Mutating an antibody against a Pusillimonas cupin

The target was a cupin type-2 domain-containing protein from Pusillimonas.

Target sequence: MNGFKVRRIEDAEYVSYGPKSDLRVLIGDARQSTPIRTALQTCQPGYDVPFHCHPYIEYLIVLEGSAEFRIEDDGVQTVVAKKGDTVELHPGVWHAFTTSPTEVTQLLGIHISSERIVNYKPDVKIDSRGFRIEG

Starting antibody Fv, with each chain numbered sequentially: VH: QVQLVQSGAEVKKPGSSVKVSCKASGGIFSNLAVSWVRQAPGQGLEWMGRINPILGIINYAQKFQGRVTITADKSTSTAYMELSSLRSEDTAVYYCARRYSGYTGGNLYRSYWGQGTLVTVSS VL: DIQMTQSPSSVSASVGDRVTITCRASQGISSFLAWYQQTPGKAPKLLIYAASSLQSGVPSRFSGSGSGTDFTLTISSLQPEDFATYYCQQYLSSPLTFGPGTKVDIK

Predicted structure:
């Protein structure tokens, strides 16, 4: 037994959202063995993420590019998060975002949960793993 | 359970300023967004602006830009709306309001309104 | 800014009548539309959110429909307590504009 583990990005679970976005799971597994889940999401210019929420806290850190967030808190509020910014989403808060129209955007998502749970508005289609399907 | 309690009615002269307070109680985190809405006698509802202390964002309706200042005091759970250069047409009931939209096993939506503050502007 | 209009500006109706109020946004607001009821001397009361979702405690005779720019509030069988002014409000973007209101008078 060793007291450490190196998780290689080439071994990370890969999820495609179509030609404009993908997601690599950095921390987390199907056995829900980690106290948090993290993922690196790469978005081509102008990628849109529809409204969703989680029953736990989510942090989104902008590593490259930027994103315009739409957050429901006394109506919809809009804020731009740029490289180095962190957006903190509390349980049940509906949020959506559109990435920079001109640059690739890279986000580190951190879920304070061992299980990935995403709630979408009713018109969003979802695959059997709980990831959204682009038409 | 959640209440928004506003300061009392005021009578003001043209050209002066008024500052209306809105204190949140009953379990809502005091740094959440609060909107201000006014209603002149016999008239419709008019959205004036909103402060979100957590995001550091203040939005004003264009009509009030330059005359309205909306602030919040985190330590007292109180939002304020100050309207300057008062005119007789600013006579209205001023409301603070907050709506919550979230998910806790289903969509949860709540709307909270203060009792209103009558501001009368007369010479 | 997103402008909101309502039609009609007022309506006189009898108990039991079906009343339909329309609201139009100057640009698309998806389903970020609320309907409020206001009786004289009181703060507005939320009836419908997300264009068609009925708020808890609101009678089922109230319903909302529409998306995009055109929205409708329907009272299926008008009751005496429904005498009030009705406002739509868009909440997609600031300023969170209200419609001008529709007054419902009960004969």
């Amino acid at each position: 037994m060793n007291g450490f583990k190196v998780r290689r990005i080439e071994d990370a679970e890969y999820v495609s959202y179509g030609p404009k976005s993908d997601l690599r799971v950095l921390i987390g597994d199907a056995r829900q063995s980690t106290p948090i889940r993290t993922a690196l999401q790469t978005c081509q210019p102008g990628y849109d993420v529809p409204f969703h929420c989680h029953p736990y806290i989510e942090y989104l850190i902008v590593l490259e590019g930027s994103a315009e967030f739409r957050i429901e808190d006394d109506g919809v509020q809009t804020v731009v998060a740029k490289k180095g910014d962190t957006v903190e989403l509390h349980p049940g808060v509906w949020h959506a975002f559109t990435t920079s129209p001109t640059e690739v955007t890279q986000l580190l998502g951190i879920h304070i949960s061992s299980e990935r749970i995403v709630n979408y508005k009713p018109d969003v289609k979802i695959d059997s793993r709980g990831f959204r399907i682009e038409g | 359970q959640v209440q928004l309690v506003q300061s009392g009615a005021e009578v003001k002269k043209p050209g002066s300023s008024v500052k209306v307070s809105c204190k949140a109680s009953g379990g809502i985190f005091s740094n959440l967004a609060v909107s201000w809405v006014r209603q002149a006698p016999g008239q419709g509802l008019e959205w004036m602006g909103r402060i979100n202390p957590i995001l550091g964002i203040i939005n004003y309706a264009q009509k009030f830009q330059g005359r309205v200042t909306i602030t919040a005091d985190k330590s007292t759970s109180t939002a304020y709306m100050e309207l300057s250069s008062l005119r007789s047409e600013d006579t209205a009931v001023y409301y603070c309001a907050r709506r919550y939209s979230g998910y806790t096993g289903g969509n949860l939506y709540r709307s909270y309104w203060g009792q209103g503050t009558l501001v009368t502007v007369s010479s | 800014d997103i402008q909101m209009t309502q039609s009609p500006s007022s309506v006189s109706a009898s108990v039991g009548d079906r009343v339909t109020i329309t609201c139009r946004a100057s640009q698309g607001i998806s389903s970020f539309l609320a309907w409020y009821q206001q009786t004289p001397g009181k703060a507005p009361k939320l009836l419908i959110y997300a264009a068609s979702s009925l708020q808890s405690g609101v009678p089922s005779r109230f319903s909302g429909s529409g998306s995009g720019t055109d929205f409708t509030l329907t009272i299926s069988s008008l009751q005496p307590e429904d005498f009030a002014t009705y406002y739509c409000q868009q909440y997609l973007s600031s300023p969170l504009t209200f419609g001008p209101g529709t007054k419902v008078d009960i004969k």

Every structure and change in binding described here was computed, not measured.

The first candidate mutated heavy leucine 32 to arginine and light tyrosine 91 to alanine. The leucine had grazed target Asp73, while the tyrosine had rested on target Gly75 and shared a backbone hydrogen bond with target Val76. The modelled interaction got weaker, and both mutations were dropped. No reliable binding pose emerged, so the contacts could not explain the loss.

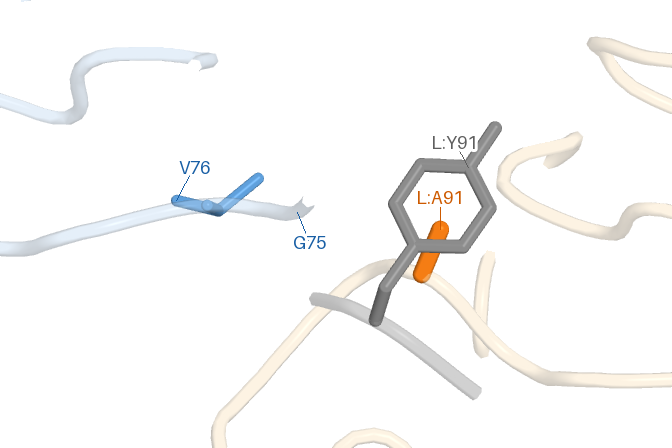
Light tyrosine 91 to alanine, with the old side chain in gray, the new one in orange, and target Gly75 and Val76 in blue. Here and below, any dashes link polar atoms that lie close in one sampled model; the text follows the consensus of the predictions, so the two can differ.

The second candidate changed heavy proline 53 to alanine and heavy isoleucine 57 to arginine, both in CDR-H2. The proline had made no lasting contact, and the isoleucine had only brushed target Thr78. This was a far poorer predicted binder than the start and was discarded. Its placement was uncertain; losing the proline may have loosened the loop, or the arginine may have fitted badly.

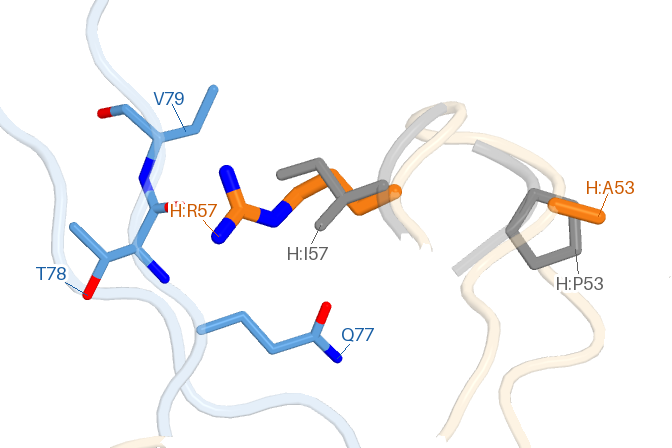
Heavy proline 53 to alanine and isoleucine 57 to arginine, overlaid on the earlier pose with target Gln77, Thr78 and Val79.

Next came heavy serine 101 to methionine with light tyrosine 91 to phenylalanine. The serine, in CDR-H3, had lightly touched target Glu72, Gly92 and Trp94, and the tyrosine had met target Gly75 and Val76. The modelled interaction became much weaker, leaving the start as the running best. Without a dependable pose, neither the longer methionine nor the missing tyrosine hydroxyl could be singled out.

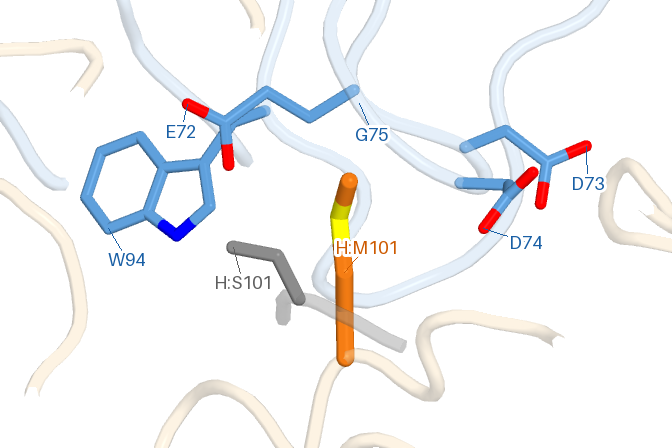
Heavy serine 101 to methionine, overlaid on the earlier pose with target Glu72, Asp73, Asp74, Gly75 and Trp94.

The fourth candidate combined heavy leucine 32 to aspartate with heavy arginine 50 to glutamate. The leucine had grazed target Asp73; the arginine had lain against target Asp74 and Gln77 and hydrogen-bonded to the former's backbone. A much poorer predicted binder resulted and was set aside. It had no convincing pose, plausibly because the added negative charge repelled the target's acidic loop.

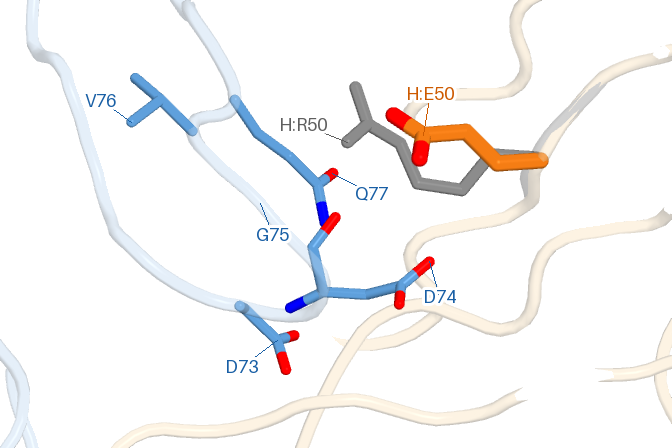
Heavy arginine 50 to glutamate, overlaid on the earlier pose with target Asp73 through Gln77.

In CDR-H1, the fifth candidate changed heavy phenylalanine 29 to serine and heavy valine 34 to isoleucine. The phenylalanine had no persistent target contact, and the valine just reached target Asp74. The modelled interaction got stronger, making this the running best. The new residues touched no more than the old ones, so any benefit from either may have come through the loop's shape.

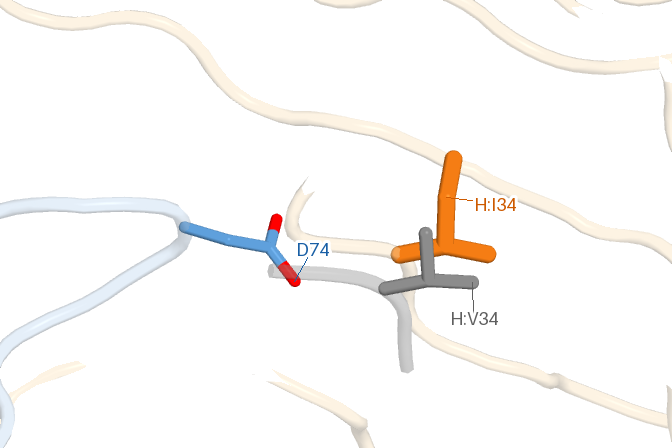
Heavy valine 34 to isoleucine, beside target Asp74.

The sixth candidate added heavy leucine 108 to isoleucine, at a CDR-H3 position with no regular target contact. It was a better predicted binder and became the running best. The isoleucine also stayed clear of the target. Contacts did not explain the gain, though branching nearer the backbone might have steadied the loop.

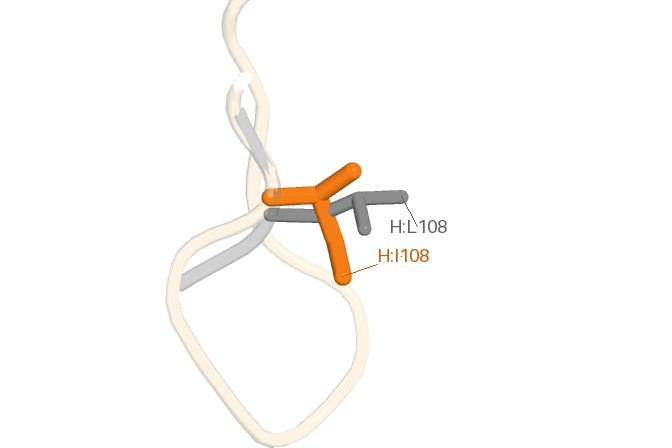
Heavy leucine 108 to isoleucine, with no target residue near enough to draw.

The seventh candidate mutated heavy serine 35 to histidine and heavy serine 101 to arginine. In the running best, these serines hydrogen-bonded to target Asp74 and Glu72, respectively. The modelled interaction was far weaker, and neither mutation was kept. The antibody could not be placed reliably. A small hydroxyl suits a nearby carboxylate, and histidine may have crowded target Asp74, although that mutation was not tested alone.

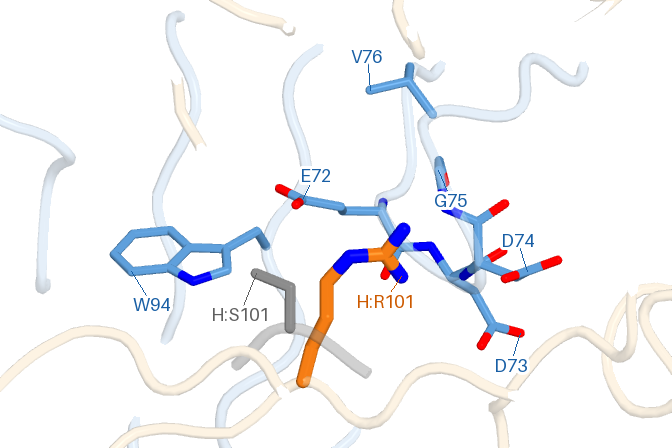
Heavy serine 101 to arginine, overlaid on the earlier pose with target Glu72 through Val76 and Trp94.

Heavy alanine 33 to glycine was then paired with heavy glycine 102 to histidine. The alanine had sat against target Asp73, and the original glycine's backbone had hydrogen-bonded to target Trp94. The pair gave a better predicted binder and was carried forward. Heavy Gly33 only skimmed target Asp74, as heavy His102 did target Pro91 and Gly92. Elsewhere, heavy Arg50 gained hydrogen bonds to target Gln77 and the target Val76 backbone, and heavy Leu55 reached target Val79. Some packing around target Asp74 was lost, as was a bond from heavy Asn52 to target Gln77. Either mutation may have let the loops settle more favorably.

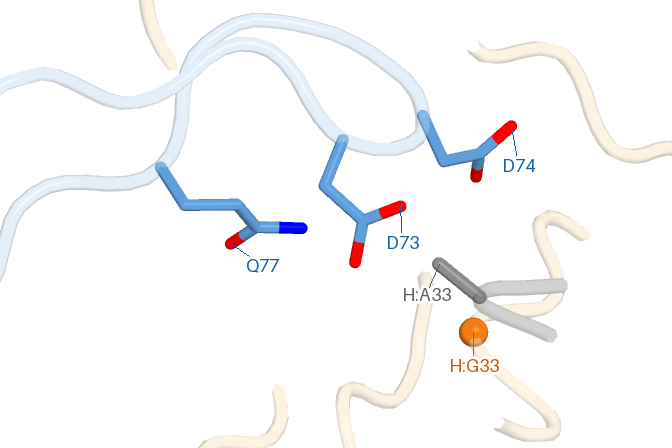
Heavy alanine 33 to glycine, with target Asp73, Asp74 and Gln77.

The ninth candidate changed heavy isoleucine 57 to serine, replacing a side chain that brushed target Thr78. The modelled interaction weakened, so isoleucine stayed. The serine grazed target Gln77, and despite some new packing elsewhere, heavy Ser101 and Tyr103 lost their hydrogen bonds to the target backbone. The isoleucine's bulk may have helped position the wider interface.

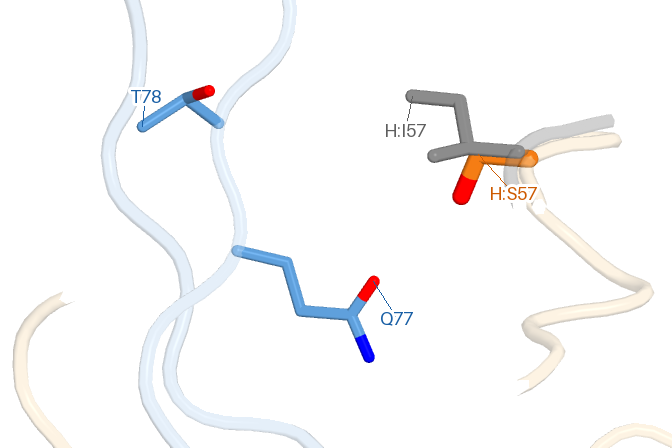
Heavy isoleucine 57 to serine, with target Gln77 and Thr78.

The tenth candidate carried heavy arginine 99 to tyrosine and heavy serine 101 to threonine. The arginine's backbone had hydrogen-bonded to target Asp74, and the serine now bonded to the backbone of target Gly92. It proved a far poorer predicted binder and was rejected. No trustworthy pose was found; either the ring or the branched threonine might have distorted this stretch of CDR-H3.

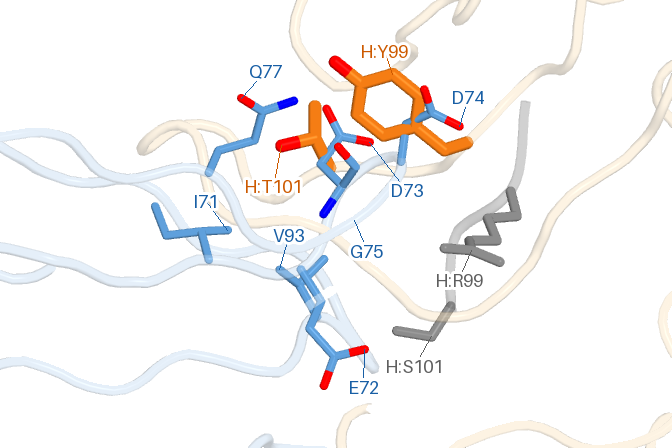
Heavy arginine 99 to tyrosine and serine 101 to threonine, overlaid on the earlier pose with target residues including Glu72, Asp73, Asp74 and Val93.

The eleventh candidate joined heavy serine 101 to arginine with light tyrosine 91 to alanine. The serine had bonded to target Gly92, and the tyrosine had engaged target Gly75 and Val76. The modelled interaction got weaker, and the running best stood. Both positions kept their hydrogen bonds, and the arginine also leaned on target Gly92, but the alanine no longer covered target Gly75. Both candidates containing light Ala91 had fared worse, suggesting that the ring mattered, though neither isolated it.

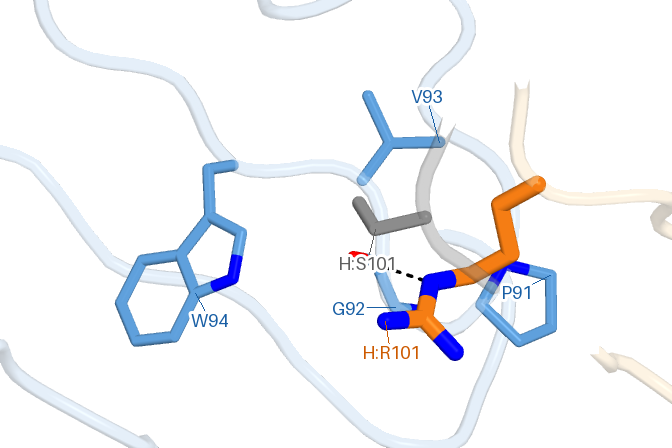
Heavy serine 101 to arginine, with target Pro91, Gly92, Val93 and Trp94.

Heavy arginine 98 to histidine was tried alone, at a residue that formed a salt bridge with target Asp73. This candidate was a poorer predicted binder and was not retained. The histidine made only glancing contact with target Asp73 and Asp74. Shorter and mostly uncharged, it probably could not replace the arginine's ionic pairing.

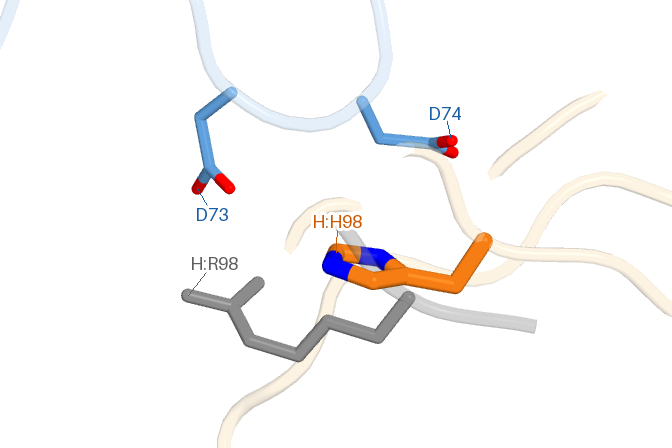
Heavy arginine 98 to histidine, with target Asp73 and Asp74.

The thirteenth candidate changed heavy tyrosine 103 to leucine. The tyrosine had nestled against target Pro55 and Pro91, sharing a backbone hydrogen bond with the latter. The modelled interaction became much weaker, and tyrosine was retained. The mutant adopted a different pose, with the leucine against target Asp29 and its backbone bonded to target Arg37. Aromatic rings stack well on prolines, so the tyrosine may have anchored the earlier orientation.

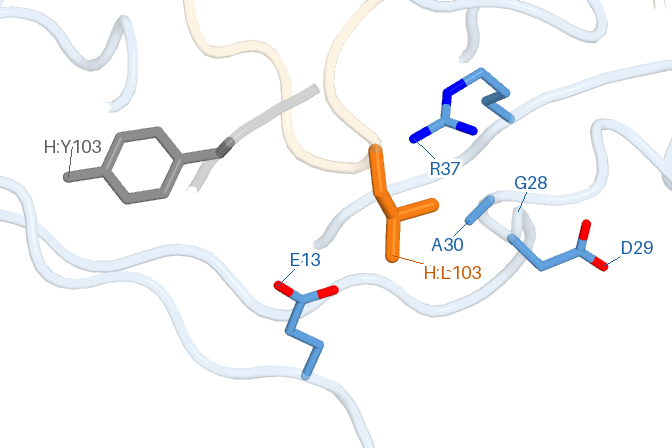
Heavy tyrosine 103 to leucine, with the old binder overlaid on the new pose near target Glu13, Gly28, Asp29, Ala30 and Arg37.

The fourteenth candidate combined heavy arginine 98 to alanine with light phenylalanine 32 to tyrosine. The arginine had paired with target Asp73, and the phenylalanine had pressed against target Phe51, Glu72 and Val76. A far poorer predicted binder resulted and was dropped. Its pose was unresolved. Alanine cannot form a salt bridge, a likely cost given the histidine result, but the added hydroxyl may also have contributed.

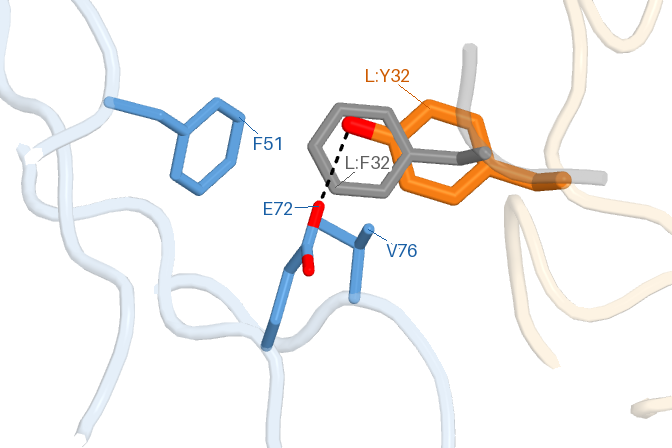
Light phenylalanine 32 to tyrosine, with target Phe51, Glu72 and Val76.

The eighth candidate was therefore the best overall, carrying heavy Ser29, Gly33, Ile34, His102 and Ile108 with an unchanged light chain. It was a far better predicted binder than the start, although confidence in its modelled interface was only moderate.

Final sequence: VH: QVQLVQSGAEVKKPGSSVKVSCKASGGISSNLGISWVRQAPGQGLEWMGRINPILGIINYAQKFQGRVTITADKSTSTAYMELSSLRSEDTAVYYCARRYSHYTGGNIYRSYWGQGTLVTVSS VL: DIQMTQSPSSVSASVGDRVTITCRASQGISSFLAWYQQTPGKAPKLLIYAASSLQSGVPSRFSGSGSGTDFTLTISSLQPEDFATYYCQQYLSSPLTFGPGTKVDIK

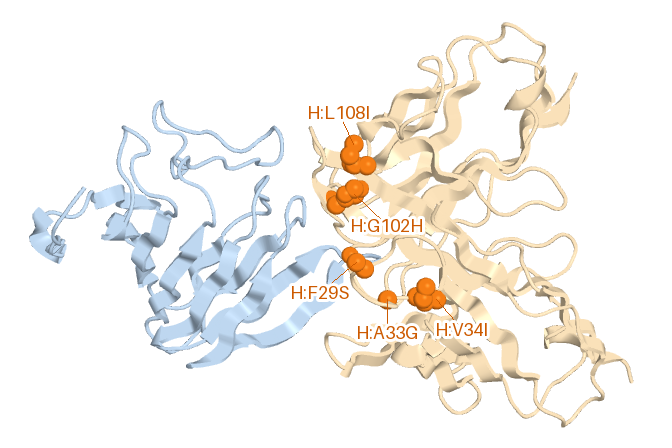
The final complex, with the target in pale blue, the binder in pale orange and side chains that differ from the start as orange spheres.

The predictions favored positive charge and hydrogen-bond donors around target Asp73 and Asp74: arginines at heavy 50 and 98, asparagine at heavy 52, a small serine at heavy 35, and the backbone of heavy Arg99. Around this polar center, they favored aromatic or hydrophobic packing, with heavy Tyr103 on the target prolines, heavy Leu55 on target Gln77 and Val79, light Phe32 on target Phe51 and Val76, and light Tyr91 on target Gly75. The predicted gains came from mutations that left these residues intact. Shortening heavy Arg98 or Ile57 and removing the ring of heavy Tyr103 were disfavored. So, on the less certain evidence of paired mutations, were placing acids near the target's aspartates, enlarging heavy Ser35 or Ser101, and replacing light Tyr91.